# Reshaping an antibody Fv against an archaeal Rieske protein

The binder covers a loop-rich patch of an archaeal Rieske (2Fe-2S) protein. The patch combines an exposed hydrophobic stretch, a cluster of acidic side chains and a neighbouring histidine-bearing loop. All structures and binding outcomes here come from computation, and none has been measured.

Target: MPFVKIGKTSDVQNRKGRLFIVNGNRVAVFNVNGEFFAIDSRCPHHGIDLAGGYLNGKIVTCPGHGWEFDLETGENVILPVSVRKYNIKSEGGNLLLEI

Starting Fv: VH: EVQLVESGGGLVQPGGSLRLSCAASGFDFEEYYMNWVRQAPGKGLEWVSYISGSSSYIYYADSVKGRFTISRDNAKNSLYLQMNSLRAEDTAVYYCARTYFDLVLNTGHAHWGQGTLVTVSS VL: DIQLTQSPSSLSASVGDRVTITCQASQDNVLLLNWYQQKPGKAPKLLIYDISRLQTGVPSRFSGSGSGTDFTFTISSLQPEDIATYYCQQFSRGNLSTFGGGTKVEIK

Co-folded model of the target and the binder:
Amino acid sequence: MPFVKIGKTSDVQNRKGRLFIVNGNRVAVFNVNGEFFAIDSRCPHHGIDLAGGYLNGKIVTCPGHGWEFDLETGENVILPVSVRKYNIKSEGGNLLLEI
Amino acid sequence: EVQLVESGGGLVQPGGSLRLSCAASGFDFEEYYMNWVRQAPGKGLEWVSYISGSSSYIYYADSVKGRFTISRDNAKNSLYLQMNSLRAEDTAVYYCARTYFDLVLNTGHAHWGQGTLVTVSS
Amino acid sequence: DIQLTQSPSSLSASVGDRVTITCQASQDNVLLLNWYQQKPGKAPKLLIYDISRLQTGVPSRFSGSGSGTDFTFTISSLQPEDIATYYCQQFSRGNLSTFGGGTKVEIK
Repeated sequence: MPFVKIGKTSDVQNRKGRLFIVNGNRVAVFNVNGEFFAIDSRCPHHGIDLAGGYLNGKIVTCPGHGWEFDLETGENVILPVSVRKYNIKSEGGNLLLEI
Repeated sequence: EVQLVESGGGLVQPGGSLRLSCAASGFDFEEYYMNWVRQAPGKGLEWVSYISGSSSYIYYADSVKGRFTISRDNAKNSLYLQMNSLRAEDTAVYYCARTYFDLVLNTGHAHWGQGTLVTVSS
Repeated sequence: DIQLTQSPSSLSASVGDRVTITCQASQDNVLLLNWYQQKPGKAPKLLIYDISRLQTGVPSRFSGSGSGTDFTFTISSLQPEDIATYYCQQFSRGNLSTFGGGTKVEIK
């Protein structure tokens, strides 16, 4: 699958997430000390936007009912649920998403 | 079709060890959380242990903590349960189970094997 | 640890009756609650996940509701094929998962 430029690394603040709409997909991109992670932004519980979730290291907590997802794997820390993980990289200040 | 086949059950003395295996087929094994659930004869279900697809998240029921070890080999599509220091109360049918829930897609899956009997008796 | 107390432990009802089973958690920290059906000699079958969501292929006579510590499973019109033992299961922080004690449902 091709890599698509979705924005700049500066668009996502350190220790924060931001929503991108890419080819109709809602993708939450997180910056963890200069390392970028991308997951489906819809919390599988009620579809709440994970991009606005609380980060603790590489774990994002859904603001709805506190479901926690690992940014490296898309896996929930506790529950047998997961979100789609996307491959993302930075090159020359650009964010590139494989989609 | 999803298939889960447990093996390795049998008769063992208290204090002994057994290793259970679960062979998985019909799905992308590494993408799914896997469980061991047991049921003593004539009794209810008891969750035993659970492992995420990447093995990053592993949990045990208090009744087996320190004695049982769950593991998986994604290259072999296999789930394992190493059972040490077995006790009479560990006697049960042990089920391998795949569970997965996606509430946005409104889908849930729980597939169970046929079980393998472990009997811990003198 | 969260304990799930299922009530009743058994019941007997006629075809067409409404059947209600309760599942009470010892603490208000349940993250996910499911209901399973188990017929004699068979592995359990998932009916309902996340309190009220009906699994694909499960008849609409089955439903679930609840919040906090109190959860309810209902068969709106009992059928002969519904003879089984029913279990609730929870996921939570700390002790991850437990099952209720089960409710055996019979036709009188």

Numbering is sequential along each chain, not by an antibody scheme. Binder residues are marked heavy-chain or light-chain, and unmarked residues belong to the target. Each step modifies the running best, initially the starting Fv.

## Heavy-chain Y33N/light-chain D50T

Against the target, this variant is predicted to perform worse than the running best. Heavy-chain Y33, in CDR-H1, lies against L79, P80 and V81 and hydrogen-bonds to the target backbone, whereas the short asparagine reaches only P80. In CDR-L2, threonine loses the aspartate's hydrogen bond to H45. Either loss could contribute, and both replacements are dropped.

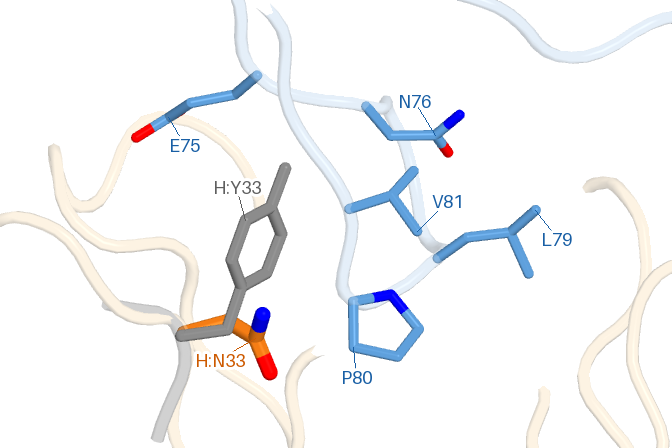
Heavy-chain Y33N beside N76 and L79 to V81, with the old side chain gray, the new one orange and target residues blue. Throughout, dashed lines are the polar contacts of just the one model drawn; the text follows the consensus of the predictions, so the two can differ.

## Heavy-chain Y33R/Y57L

This variant's affinity is estimated to be far lower than that of the running best. No reliable binding pose emerges, so I can only reason from what is removed. Arginine puts a charge where a ring covered hydrophobic residues, while leucine in CDR-H2 replaces a tyrosine that hydrogen-bonds to D70 and rests on E75 and V77. Neither is kept.

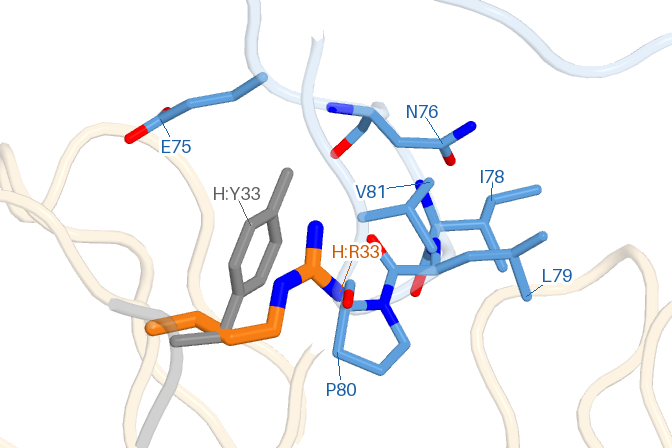
Heavy-chain Y33R near L79, P80 and V81, overlaid on the earlier design's pose.

## Heavy-chain V104F/light-chain F91Y

In the model, this variant engages the target more strongly than the running best. At heavy-chain 104, in CDR-H3, valine touches R42 and P44. Phenylalanine extends that contact to H46 and G47 and adds a backbone hydrogen bond with H45. Light-chain Y91 sits on L79 and P80 just as phenylalanine did. Fuller coverage of the histidine loop is the likelier explanation, though it is not isolated. Both replacements carry forward.

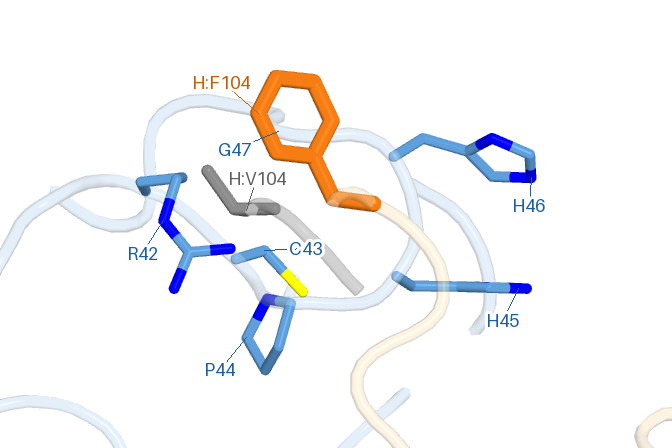
Heavy-chain V104F against the target loop from R42 to G47.

## Heavy-chain S52K/light-chain L31I

With these replacements, what follows for predicted binding is severe impairment. The complex has no dependable pose. Lysine might seem a natural partner for E75, but heavy-chain S52 already hydrogen-bonds to it, and a long side chain may not fit. Isoleucine also reshapes the CDR-L1 contact with I78 and L79. Both are discarded.

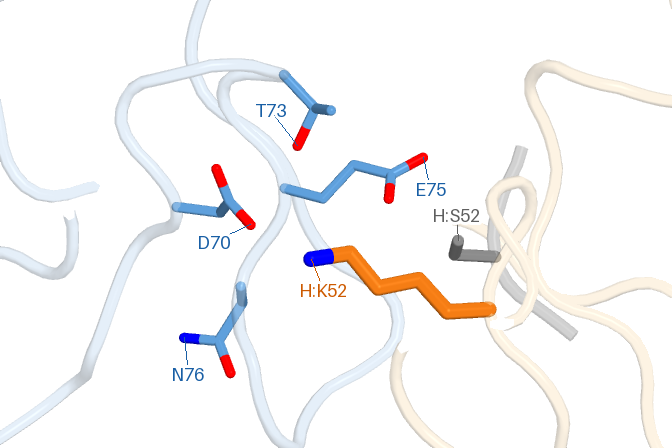
Heavy-chain S52K with D70, T73, E75 and N76.

## Heavy-chain Y100K/L105A/N106G

Here's what this CDR-H3 trio does: it leaves predicted affinity about unchanged. Lysine trades tyrosine's packing on V81 for a glancing approach to P80 and S82, and alanine only grazes R42, where leucine packed. Heavy-chain 106 makes no lasting contact either way. These side chains appear peripheral, and the running best stands.

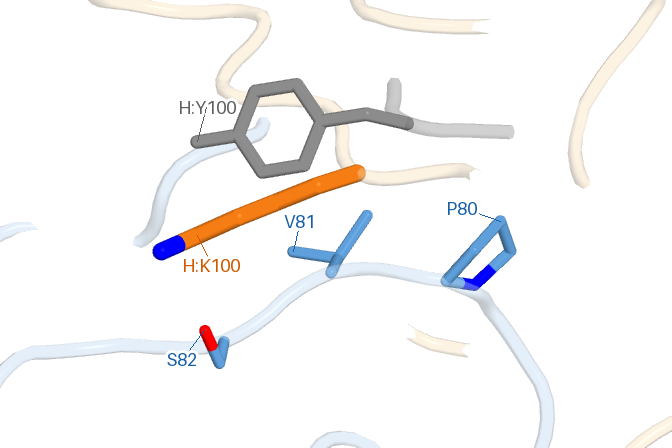
Heavy-chain Y100K near P80, V81 and S82.

## Heavy-chain Y50P/Y100E/light-chain L31I

With these in place, predicted binding falls sharply. The model cannot place the binder with confidence. Proline removes the heavy-chain Y50 hydrogen bonds to the I78 and L79 backbone and may distort its own strand. Glutamate brings negative charge toward an already acidic target patch, and light-chain L31I again alters a hydrophobic contact. The blame cannot be divided, and none is retained.

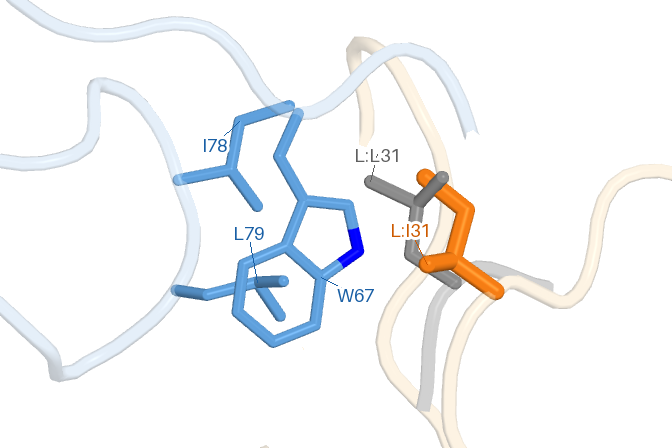
Light-chain L31I near W67, I78 and L79, overlaid on the earlier design's pose.

## Heavy-chain Y32F/F104L/light-chain S92N

This variant is predicted to perform worse than the running best. Leucine at heavy-chain 104 gives up the H46 contact and the H45 backbone bond, and nearby heavy-chain D102 loses its salt bridge to R42. The other two positions have little or no target contact before or after. That points to the value of a ring at heavy-chain 104, and the set is dropped.

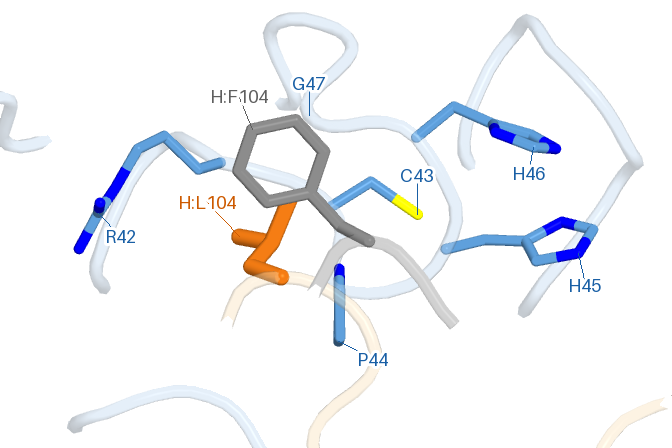
Heavy-chain F104L beside R42, P44, H45, H46 and G47.

## Heavy-chain Y50W/F101H

Estimated affinity is lower than that of the running best. Tryptophan spreads across I78, L79 and P80 but lacks tyrosine's backbone hydrogen bonds. Histidine leaves P80, which phenylalanine both covered and bonded through its backbone, and bonds to S82 instead. Heavy-chain L103 also loses its backbone bond with P44. The new contacts apparently do not repay these losses, so neither replacement stays.

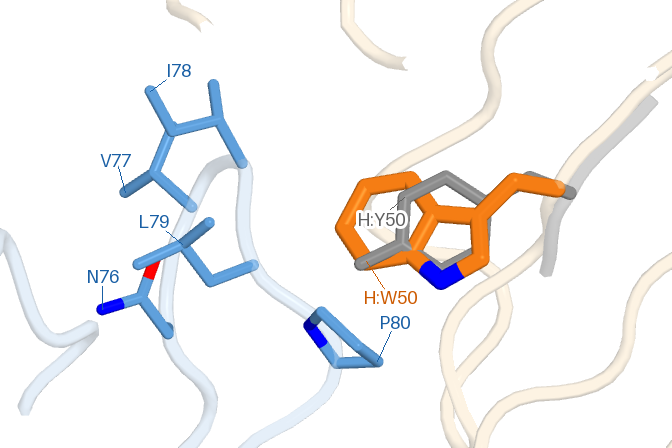
Heavy-chain Y50W along the stretch from N76 to P80.

## Heavy-chain Y33I/Y50M/L105Q

The modelled variant engages the target far less strongly than the running best. Isoleucine keeps only P80 from the broad footprint of heavy-chain Y33, methionine merely brushes I78, and glutamine lets go of R42. Since alanine at heavy-chain 105 was tolerated, the missing rings are the likelier cause: hydrophobicity alone seems insufficient. All are discarded.

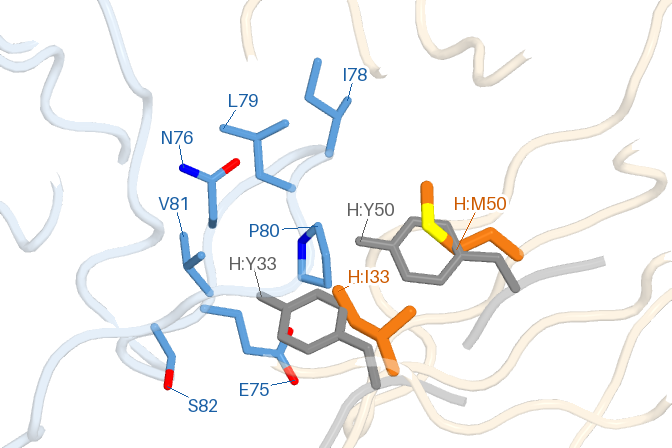
Heavy-chain Y33I/Y50M near E75, N76 and I78 to S82.

## Heavy-chain Y33E/Y50L

The computed result of this pair is a major impairment of binding. No trustworthy pose is found. Glutamate would put negative charge near E75 and the hydrophobic stretch, while leucine's side chain cannot hydrogen-bond to the target backbone. The running best keeps both tyrosines.

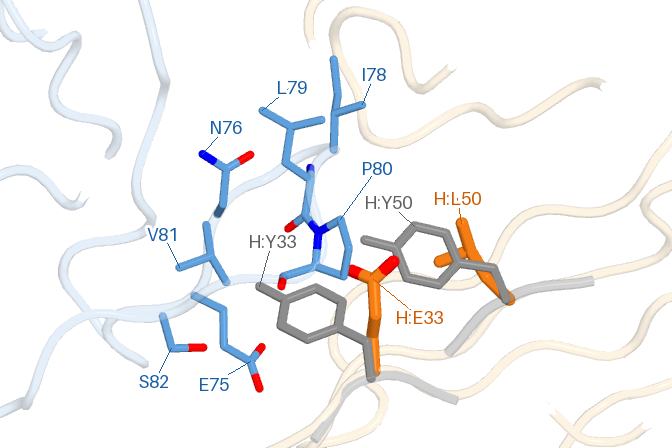
Heavy-chain Y33E/Y50L near E75 and I78 to V81, overlaid on the earlier design's pose.

## Heavy-chain G53K/S56K/light-chain L96H

This combination raises predicted affinity. In CDR-H2, heavy-chain K56 forms salt bridges with D70 and E72, where serine only skimmed T73 and E75. Heavy-chain K53 preserves glycine's backbone bond to E75 and adds a hydrogen bond to S82. The light-chain histidine loses leucine's packing on I78. Charge pairing with the acidic cluster plausibly drives the gain, and all three carry forward.

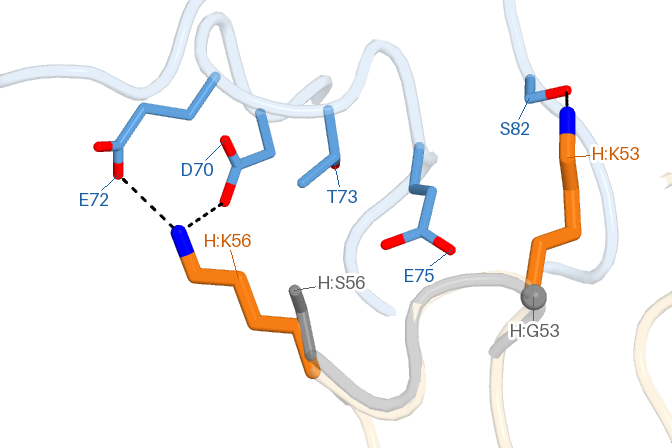
Heavy-chain G53K/S56K with D70, E72, E75 and S82.

## Heavy-chain K53V/Y57L

With this pair in place, modelled binding falls steeply. Valine keeps the backbone bond to E75 but cannot bond to S82. Leucine holds only V77, abandoning tyrosine's contacts with D70 and E75. Both variants containing heavy-chain Y57L fare very poorly, which suggests the ring matters, although each includes another replacement. Neither change is kept.

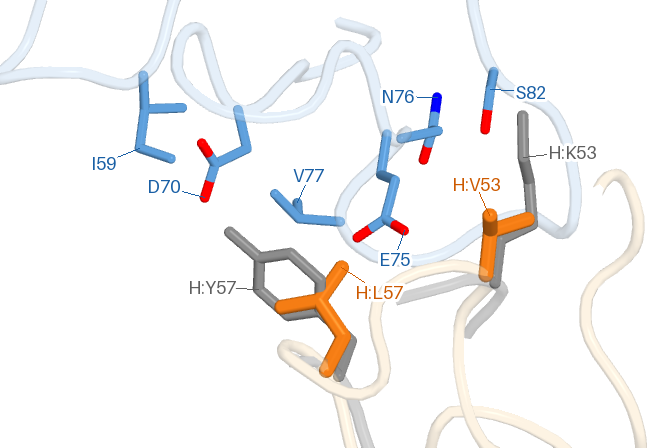
Heavy-chain K53V/Y57L near D70, E75, V77 and S82.

## Heavy-chain S54G/L103F/light-chain Y91K

This variant is predicted to perform far worse than the running best. Its pose is too uncertain to interpret. Glycine removes a hydroxyl that bonds to E75, phenylalanine may crowd H45 and W67, and lysine places a charge where a CDR-L3 ring covered L79 and P80. Any of these could be responsible, and all are dropped.

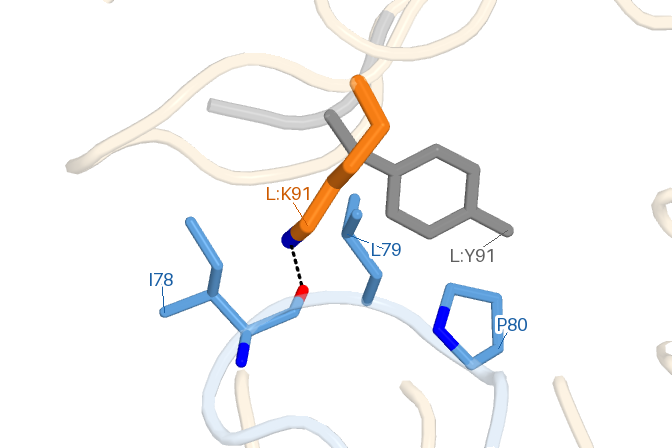
Light-chain Y91K beside I78, L79 and P80.

## Heavy-chain S54G/Y59F/L103M

Affinity is estimated to be far below that of the running best. Glycine retains the backbone bond to E75 but loses serine's side-chain bond. Phenylalanine exchanges tyrosine's hydrogen bond to the V77 backbone for packing on I78. Methionine reproduces leucine's contacts with P44, H45 and W67, so the missing hydroxyls are the more likely cause. The running best is unchanged.

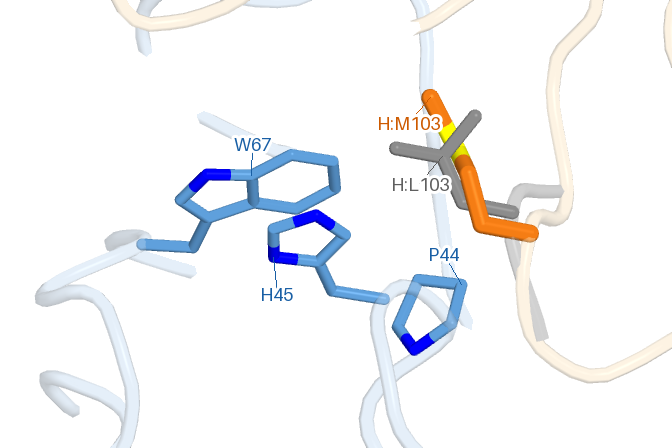
Heavy-chain L103M against P44, H45 and W67.

## Heavy-chain Y33F/T99V/light-chain S92N

This variant is predicted to engage the target more strongly than the running best. Phenylalanine gives up tyrosine's hydrogen bonds to N76 and V81 and its L79 contact, yet stays on P80 and V81 and picks up E75 and S82. The ring therefore seems more important than the hydroxyl. Valine offers P80 a less polar partner than threonine, and heavy-chain Y50 gains contacts with L79 and P80. Light-chain 92 still only grazes I78. Better packing around P80 may explain the gain, and all three are kept.

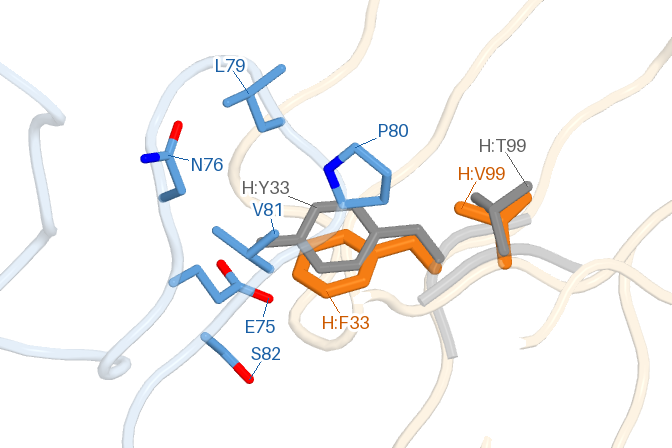
Heavy-chain Y33F/T99V around E75, P80, V81 and S82.

## Heavy-chain Y57F/L103V/F104Y

These replacements have no net effect on predicted binding. Phenylalanine at heavy-chain 57 loses the hydrogen bond to D70 but packs on D70, E75 and V77. Valine keeps P44 and H45 while losing W67, and tyrosine at heavy-chain 104 repeats phenylalanine's contacts. Either ring appears acceptable at both aromatic positions, but the running best stays.

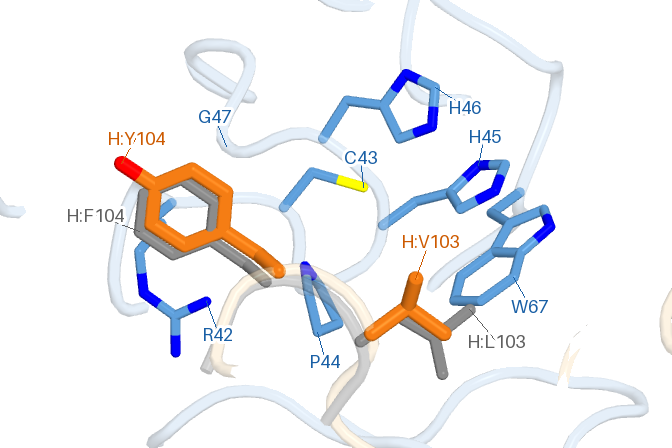
Heavy-chain L103V/F104Y beside R42 to G47 and W67.

## The resulting design and the target's preferences

The overall best carries heavy-chain Y33F/G53K/S56K/T99V/V104F and light-chain F91Y/S92N/L96H. It is predicted to bind far better than the starting Fv, with a confidently modelled interface in which light-chain H96 now hydrogen-bonds to the I78 backbone.

Final Fv: VH: EVQLVESGGGLVQPGGSLRLSCAASGFDFEEYFMNWVRQAPGKGLEWVSYISKSSKYIYYADSVKGRFTISRDNAKNSLYLQMNSLRAEDTAVYYCARVYFDLFLNTGHAHWGQGTLVTVSS VL: DIQLTQSPSSLSASVGDRVTITCQASQDNVLLLNWYQQKPGKAPKLLIYDISRLQTGVPSRFSGSGSGTDFTFTISSLQPEDIATYYCQQYNRGNHSTFGGGTKVEIK

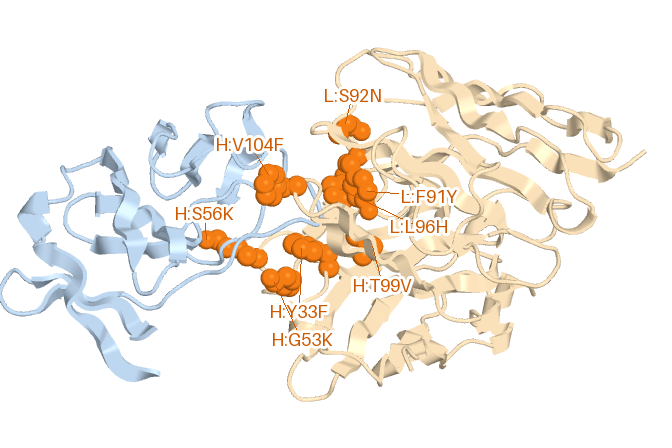
The final complex, with the target pale blue, the binder pale orange and side chains that differ from the start as orange spheres.

Since every step combines replacements, individual preferences are inferences. Over I78 to V81, the predictions favor rings at heavy-chain 33 and 101 and light-chain 91, plus tyrosine at heavy-chain 50 to bond with the exposed backbone. On the R42 to G47 loop, they favor an aromatic at heavy-chain 104 beside an aliphatic residue at 103.

Around D70, E72 and E75, they favor lysines at heavy-chain 53 and 56, small serines at 52 and 54, a ring at 57 and tyrosine at 59. They disfavor swapping the central rings for charged or aliphatic side chains, removing the hydroxyls at heavy-chain 54 and 59 together, and assuming that lysine fits anywhere near an acid.